# Editing a minibinder against a Plastoroseomonas DUF2459 protein

The target was a DUF2459 domain-containing protein from Plastoroseomonas; the sequence used may be one domain of it.

Target sequence: MMPGPTRRAVLAAMPLLACSRLDPPQFAGAPDCACAEALSVVRRSWHTDVAFEARALPPRLEVVARELPNAAWLSVGFGDRAWFTEDARGPLPMLNALFGGPAALLVTGLPSPPERAFAGDEQVGLAVSTAGREALLRFLDEQIEATRPIAPGPYEGSLFYGTRLRYAATYTCNTWTADALRSAGLPINPNGVLLASQVMAAARALS

The starting design was a 72-residue minibinder with three helices and a long loop rich in aspartate and proline.

Starting sequence: MSRFLAFAEYLVDNFSDDELFEYAMLQAFPFYDGDDDDDPPPPPPPPNFEERPPFFDGFLPFLRALKERKRR

Backbone model:
């Protein structure tokens, strides 16, 4: 019998209930120890973001970064677009659980690295390869629908951007963070990840 | 409807009471900026809090009732 991990670590055993993934994973391994690139996972209350240095960015992210002055790092989160529309009522409550609704990306410019900007228990530093960083940036760049922001964000130096991705009861901002980390080559399974606490625990285990 | 119940059962089978509360808070306040470390205040309501669908108002009590029923 395989070791009996916590129910949070046994994500592969729950495929039917966590099948809301929008982009299948392409990576499976631990990062190469030639990992020269820094990433960070940042927690704000119930939400997680992925953060990275604002340099060598692909085309859409480059335009986005220019609208966030003095940003040494970017922090990107994913969430329910209905939060900030006048019609905050989505479809019937069960539709969000079944089909999802419109989503948005929240991009925040950070003037300093997250370990200086956030308490130690609210950020985790991770190392990835150059290829891993490039894959994460492509993952983000392809999700930005247009480089014109759709609304001001709730944080200082933050803006919302459109995305074709959908937010669902089974695919939350924290599921998305796990997907982003996996796209960078980190061995994390986003299936069954719904909570910030799950992401932070997984990130600490990888650090 | 059966997918909804399956998801609800997944939540109650796999998450503690504290984690179910965390999930409910995430769905109600996804972009809430953090609390002080010493004594966290209650999160501020979202701009359209009174207009949120009834699903959020009743979902956490429903999950807790389902969890109690499964303990028996």
């Amino acid at each position: 019998m395989m070791p009996g991990p916590t129910r949070r670590a046994v994500l592969a055993a729950m495929p039917l209930l966590a099948c809301s993934r929008l982009d299948p994973p392409q990576f499976a391994g631990a990062p190469d120890c030639a990992c020269a690139e820094a990433l960070s996972v940042v927690r704000r209350s119930w939400h997680t973001d992925v953060a990275f240095e604002a340099r060598a960015l692909p085309p859409r992210l480059e335009v986005v970064a220019r609208e966030l002055p003095n940003a040494a790092w970017l922090s990107v989160g994913f969430g329910d677009r209905a939060w900030f529309t006048e019609d905050a009522r989505g479809p019937l409550p069960m539709l969000n659980a079944l089909f999802g609704g419109p989503a948005a990306l929240l991009v925040t410019g950070l003037p300093s690295p997250p370990e200086r900007a956030f308490a130690g228990d609210e950020q985790v530093g991770l190392a990835v390869s150059t290829a891993g960083r490039e894959a994460l940036l492509r993952f983000l760049d392809e999700q930005i629908e247009a480089t014109r922001p759709i609304a001001p964000g709730p944080y200082e130096g933050s803006l919302f951007y459109g995305t074709r991705l959908r937010y669902a009861a089974t695919y939350t901002c924290n599921t998305w963070t796990a997907d982003a980390l996996r796209s960078a080559g980190l061995p994390i399974n986003p299936n069954g990840v719904l909570l910030a606490s799950q992401v932070m625990a997984a990130a600490r285990a990888l650090s | 409807m059966s997918r909804f119940l399956a998801f609800a059962e997944y939540l109650v089978d796999n998450f503690s009471d504290d984690e179910l509360f965390e999930y409910a808070m995430l769905q109600a306040f996804p972009f809430y900026d953090g609390d002080d470390d010493d004594d966290p205040p209650p999160p501020p309501p979202p701009p359209n809090f009174e207009e949120r669908p009834p699903f959020f108002d009743g979902f956490l009590p429903f999950l807790r009732a389902l969890k109690e029923r499964k303990r028996r």

The site combined target loops (S45, W46, Y155, A169, L194, L195), strands (R43, R44, H47, F160) and helices (W83, L98, S197). All structures and binding outcomes here came from computation, not measurement. Each design edited the binder's best sequence so far, the incumbent, and was compared with it.

## Design 1: N14D, Y32L

N14D with Y32L was disfavored by the calculation. Binder N14, in the first helix, had no steady target contact, and loop residue Y32 only grazed target R44, S45 and W46. The variant could not be placed with confidence, and such sparse original contacts did not explain why.

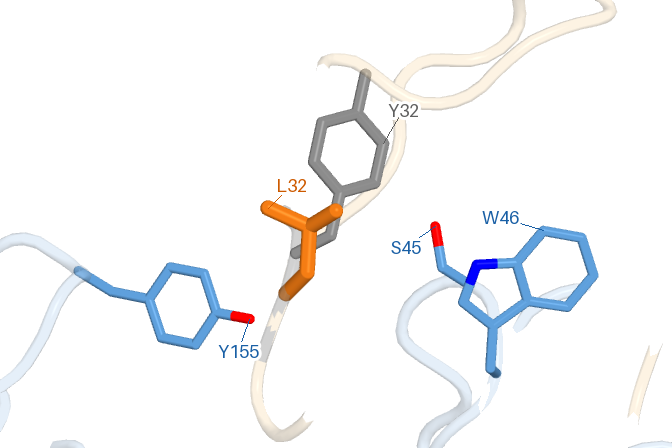
Y32L beside target S45, W46 and Y155, with the old side chain gray, the new one orange and target residues blue. Here and below, any dashes link polar atoms that lie close in one sampled model; a bond that most other predictions lack is treated as absent in the text.

## Design 2: E22L, F29V, P54Y

The calculation disfavored E22L, F29V and P54Y together. Binder E22, in the second helix, had formed a salt bridge with target R43 and hydrogen bonds to A196 and S197, which a leucine side chain cannot make. Binder F29 and P54 had little or no target contact. No reliable pose emerged, leaving the cause open.

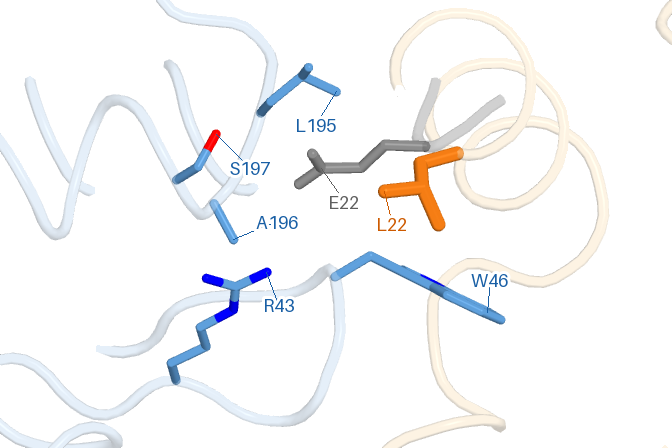
E22L near target R43, W46, L195, A196 and S197.

## Design 3: F29L, F31L, F55Y

F29L, F31L and F55Y made about no difference to the calculation. Binder F31 had nestled among target H47, G79, W83, L106, P154 and F160; the smaller leucine kept only H47. In a shifted pose, binder L29 met target W46, and binder Y55 lay against target M94 instead of P93. The unchanged outcome, despite the losses at position 31, was not evident from the contacts.

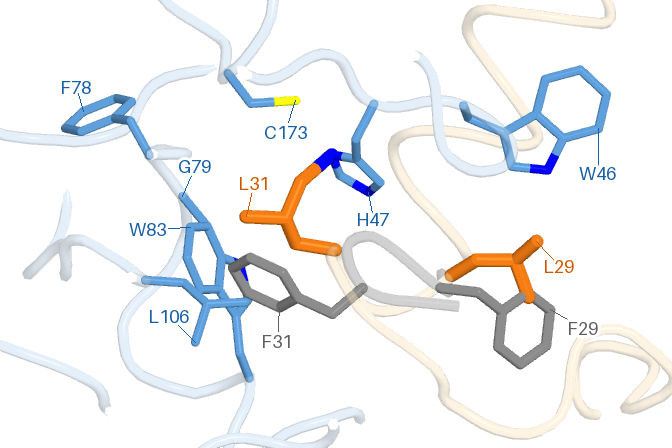
F31L and F29L among target W46, H47, F78, G79, W83 and L106.

## Design 4: N14G, E22R, F55Y

N14G, E22R and F55Y were strongly disfavored, and the variant had no trustworthy pose. Arginine put a positive charge where binder E22 had paired with target R43, so repulsion was a plausible cause. Glycine could also have loosened the binder's first helix, and the edits were not separated.

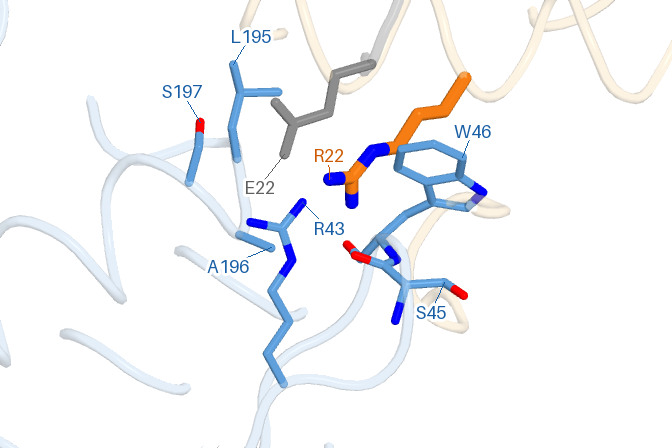
E22R near target R43, W46, L195 and S197, with the variant laid onto the earlier design's pose.

## Design 5: S16E, Y23I, D33K

The calculation went against S16E, Y23I and D33K. Binder Y23 had hydrogen-bonded to the backbone of target A169 and rested on L194 and L195; isoleucine lacks both its hydroxyl and its reach. D33K reversed a charge that had paired with target R44, while binder S16 had no steady partner. With the new pose uncertain, either chemical loss remained a candidate.

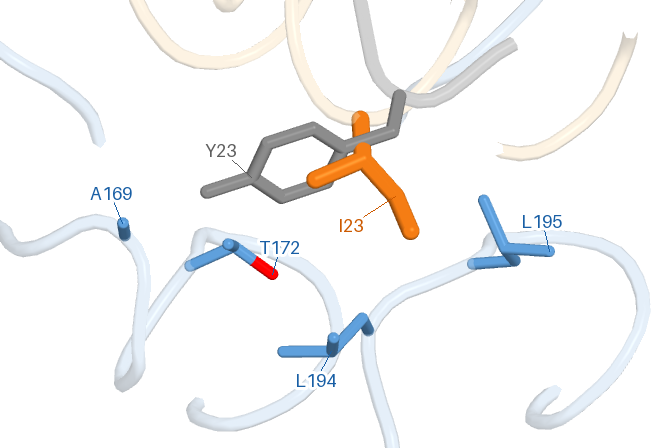
Y23I beside target A169, T172, L194 and L195.

## Design 6: E22L, A28S, D35E

E22L, this time with A28S and D35E, was disfavored. Binder A28 had only brushed target W83, and D35 had no steady contact. The prediction did not settle on a pose. Two losses now shared leucine at binder position 22, which cast suspicion on it without isolating it.

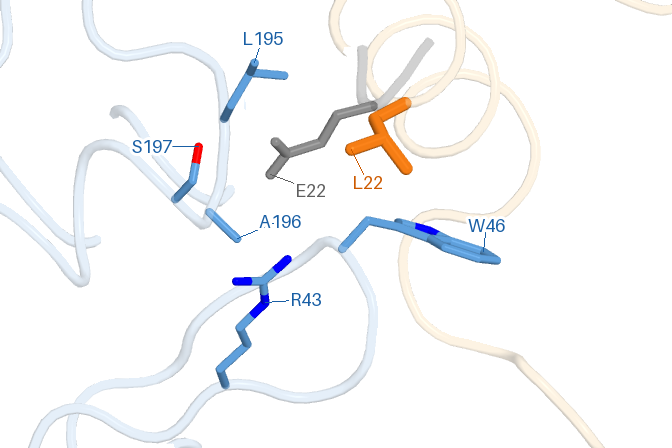
E22L with target R43, W46, L195, A196 and S197.

## Design 7: E22A, F29Y, N48V

The calculation was roughly indifferent to E22A, F29Y and N48V. The pose moved, and binder A22 gave up the glutamate's polar bonds, retaining only faint contact with target W46 and L195. Binder Y29 stayed peripheral, and V48 lost a hydrogen bond to the backbone of target T85. The salt bridge at position 22 therefore seemed dispensable. If that position caused the earlier losses, a poor fit of leucine and arginine was the likelier reason.

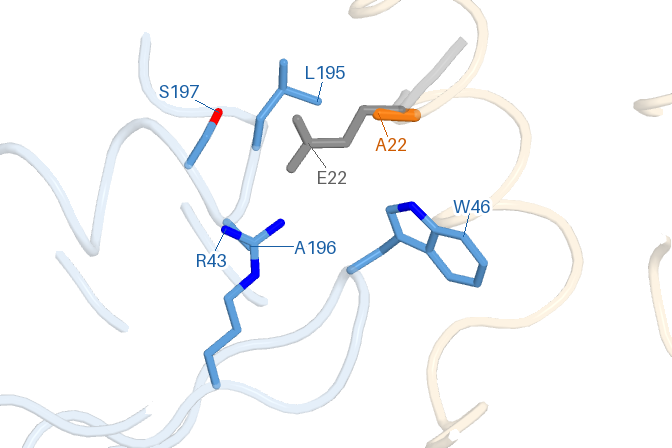
E22A facing target R43, W46, L195, A196 and S197.

## Design 8: A6K, F15I, L26I

A6K, F15I and L26I came out disfavored, with no dependable placement. Binder F15 had covered target L194, L195 and Q198, and binder L26 had sat against target W46, T172 and C173. Isoleucine kept both positions hydrophobic but changed their shape, perhaps spoiling the fit. A6K added charge where the binder had barely reached target L17.

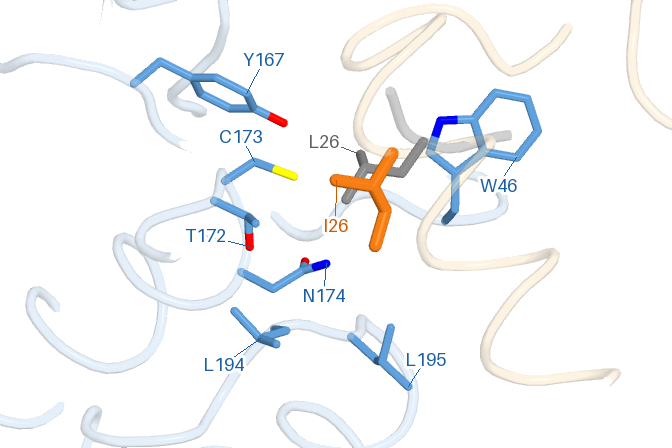
L26I among target W46, T172, C173, L194 and L195.

## Design 9: L26V, P42M, P44R

L26V, P42M and P44R were favored by the calculation and became the incumbent. Binder V26 kept target W46 and T172 but released C173. In the long loop, binder M42 reached target P154 where proline had no steady contact, while binder R44 found no partner. As the pose shifted, the backbone of binder P30 bonded to target H47, and binder F31 traded H47 for F78. A smaller side chain at 26 and a less rigid loop might each have helped.

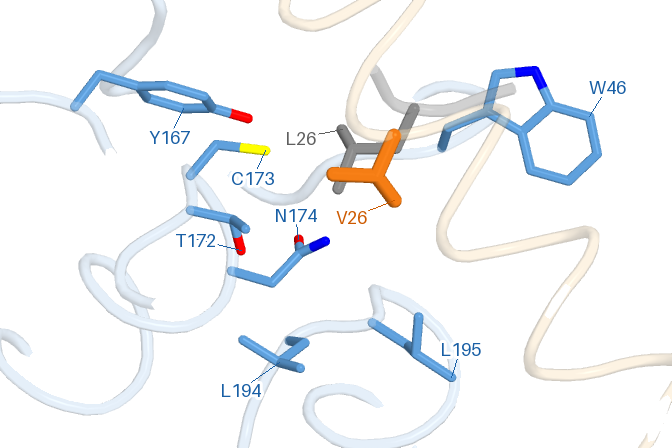
L26V among target W46, T172, C173, L194 and L195.

## Design 10: Y10W, S16D

The calculation favored Y10W with S16D, and both were carried forward. Binder Y10 had skimmed target G192, whereas the broader tryptophan lay against G192 and L194, plausibly burying more nonpolar surface. Binder D16 made no steady contact. The pose adjusted again: binder V26 gained target L195, and the backbone of binder P30 and F31 bonded to target W46 and S45. F31 lost target F78 and G79.

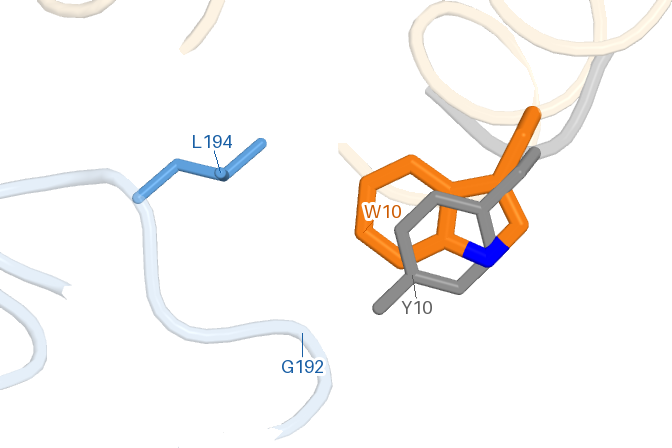
Y10W against target G192 and L194.

## Design 11: F7H, Y32G, P43V

F7H, Y32G and P43V were favored, giving a new incumbent. Binder H7 kept the phenylalanine's contacts with target A169 and T170, dropped L194, and added a hydrogen bond to the A169 backbone. Binder V43 made a backbone-to-backbone bond with target P154, plausibly through the amide hydrogen that proline lacks. Binder G32 lost a backbone bond to target W46 but may have let the loop turn more freely. In the altered pose, binder P30 bonded to target H47 again and F31 regained target F78.

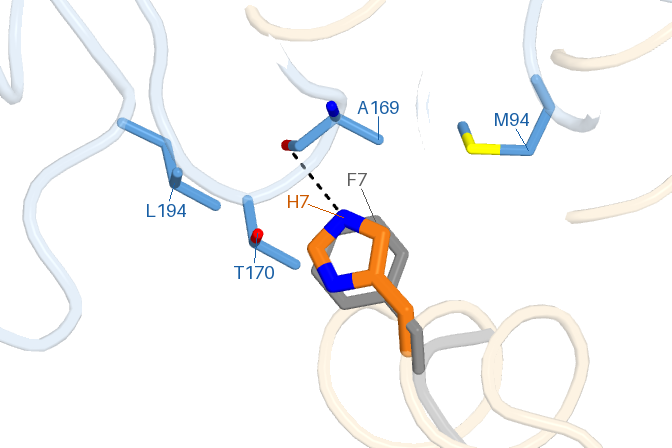
F7H near target M94, A169, T170 and L194.

## Design 12: Q27M, F29M, P30Y

Q27M, F29M and P30Y were disfavored by the calculation. Both methionines gained contacts, binder M27 with target A169 and M29 with target W46 and H47. Binder Y30, however, kept only target W83, losing the proline's contact with D80 and backbone bond to H47. The pose changed, and binder F31 came away from target F78 and G79. Proline may have been holding this turn in a suitable shape.

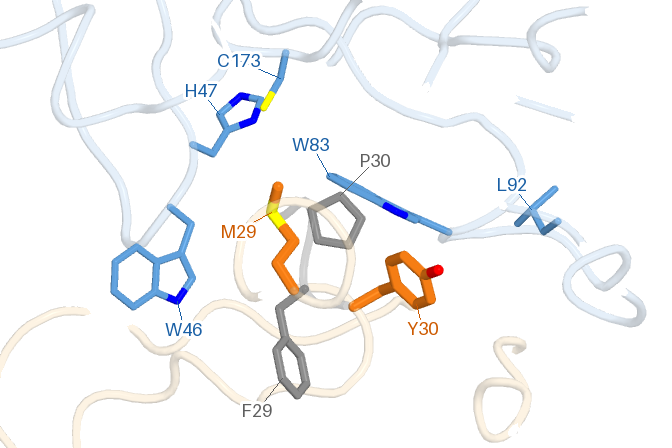
P30Y and F29M near target W46, H47 and W83, with the old binder laid onto the new pose.

## Design 13: D39S, P40L

D39S and P40L left the calculation essentially unmoved. Binder S39 replaced a like-charge approach to target E122 with hydrogen bonds to E122 and the A119 backbone. Binder L40 rested on target F118, as proline had. Binder D38 now sat near target E122, so the repulsion may simply have moved along the acidic loop.

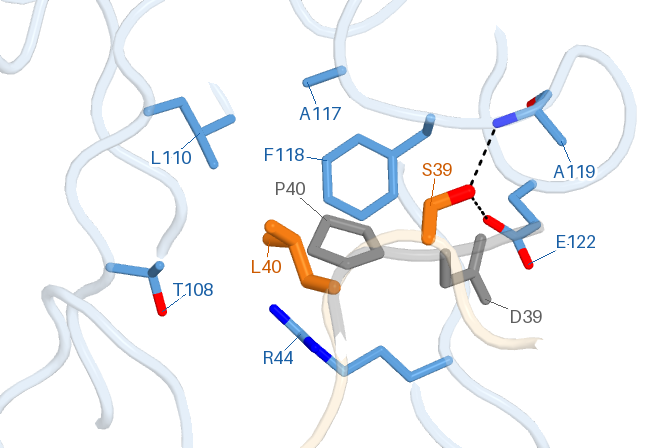
D39S and P40L near target R44, A117, F118, A119 and E122.

## Design 14: E9A, D33S

E9A with D33S was neither favored nor disfavored. Binder position 9 had no steady target contact before or after. Binder D33 had hydrogen-bonded to target S45 and W46, and serine bonded to S45 through both side chain and backbone. A small neutral polar residue apparently sufficed here.

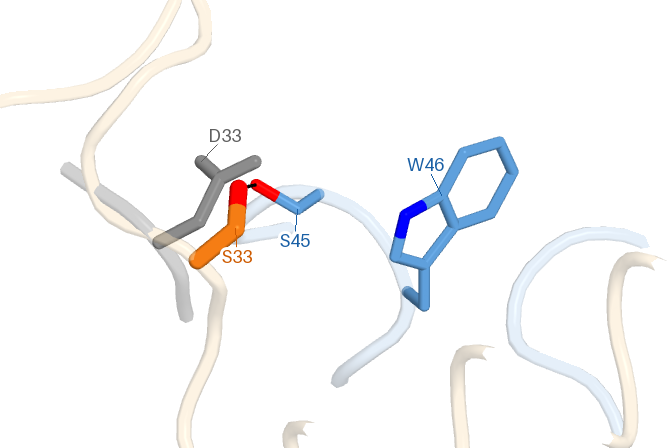
D33S beside target S45 and W46.

## Design 15: Q27L, D33S

The calculation rated Q27L with D33S about level with the incumbent. Binder L27 settled against target Y167, which glutamine had only grazed. Binder S33 again bonded to target S45, and both it and binder F29 touched target W46. The extra packing brought no clear predicted gain.

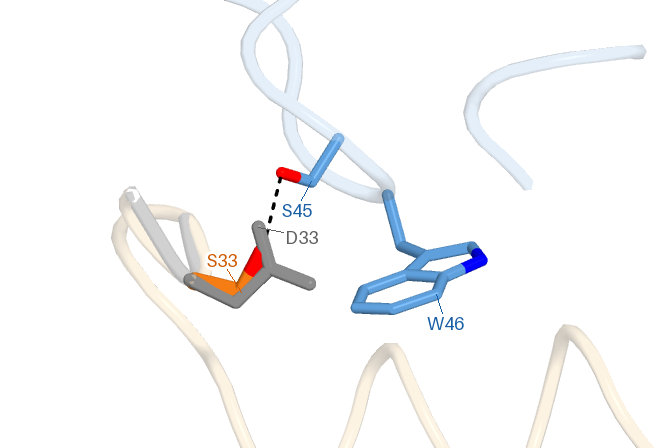
D33S next to target S45 and W46.

## Design 16: Q27L, D39S, E51Q, F59L

The calculation favored Q27L, D39S, E51Q and F59L, and all four entered the incumbent. Binder L27 again met target Y167. Binder S39 lay against target R44 and F118, removing one negative charge from beside E122, and binder D36 gained a bond to the target S45 backbone. Binder Q51 just brushed target R89, and L59 had no steady contact. Q27L and D39S had each appeared in neutral designs, so the gain could have come from their combination or from the two peripheral edits.

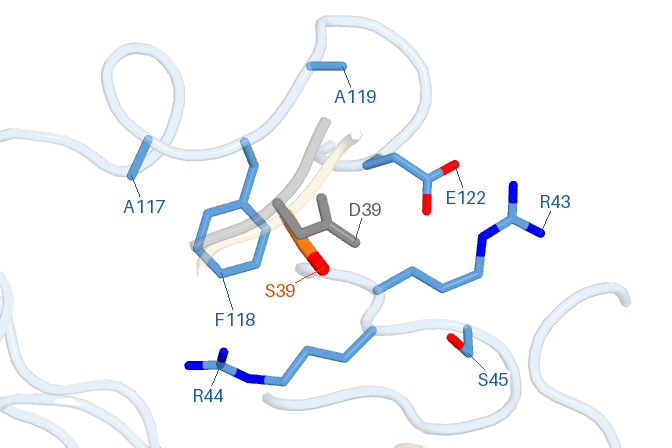
D39S near target R44, S45, F118, A119 and E122.

## Design 17: V26L, R44P

V26L and R44P, both returns to starting residues, were disfavored. By this stage binder R44 lay along target P152 and P154 and hydrogen-bonded to the backbone of G153 and P154; proline lost all of this. Binder L26 kept target W46 and T172 but not L195, and binder P30 lost target H47 and D80. The result agreed with design 9, though it did not separate the two positions.

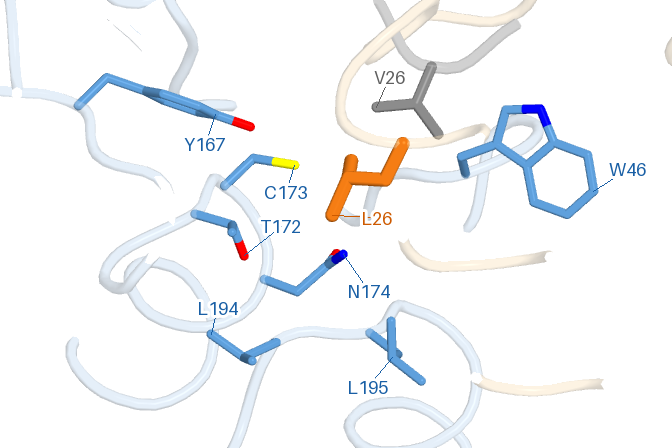
V26L among target W46, Y167, T172 and L195.

## Design 18: F31D, V43K

The calculation disfavored F31D with V43K. Binder F31 had filled a largely nonpolar pocket of target H47, F78, G79, F84, A104, L106 and F160. Aspartate kept only the backbone bond to target Y155. Binder K43 preserved its backbone bond with target P154 and added a salt bridge to E156. Since leucine at 31 had been tolerated in an earlier background, placing a charge at this pocket may have mattered more than losing the ring.

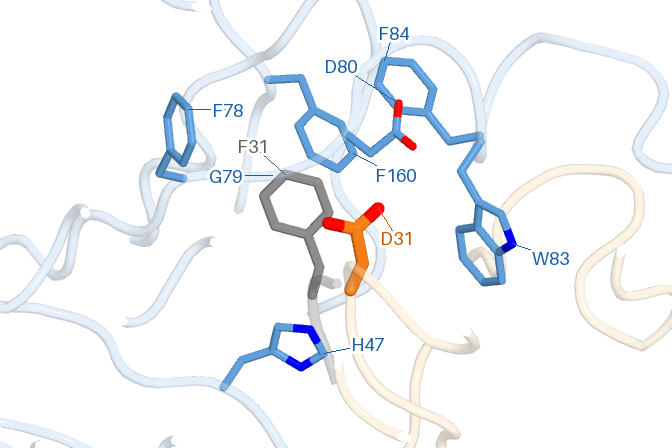
F31D facing target H47, F78, G79, F84 and F160.

## The resulting binder

Design 16 was the best overall, strongly favored over the start and with a confidently predicted interface. It carried F7H, Y10W, S16D, L26V, Q27L, Y32G, D39S, P42M, P43V, P44R, E51Q and F59L.

Final sequence: MSRFLAHAEWLVDNFDDDELFEYAMVLAFPFGDGDDDDSPPMVRPPPNFEQRPPFFDGLLPFLRALKERKRR

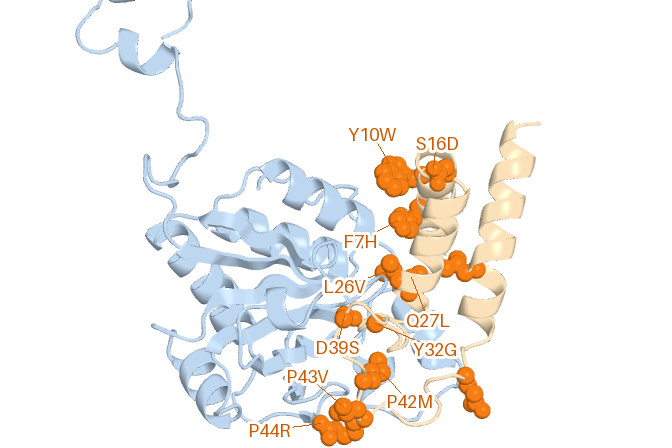
The final complex, with the target pale blue, the binder pale orange and side chains that differ from the start as orange spheres.

## What the predictions favored against this target

Because edits came in groups, these preferences are inferences. The predictions favored hydrophobic cover over target W46, G192, L194 and L195, supplied by binder W10, F15, Y23 and a compact valine at 26. Binder H7 and Y23 paired their rings with hydrogen bonds to the target A169 backbone.

In the loop, the preferred arrangement was proline at binder 30, a hydrophobic side chain at 31 facing target F78, L106 and F160, and glycine at 32. Favored designs replaced prolines at binder 42 to 44, and positions 43 and 44 came to form backbone bonds with target P154. Binder 22 accepted glutamate or alanine, and 33 accepted aspartate or serine.

Changes to avoid, each seen only alongside other edits, were leucine or arginine at binder 22, isoleucine at 15, 23 or 26, tyrosine at 30, aspartate at 31, lysine at 33, and a return to leucine at 26 with proline at 44.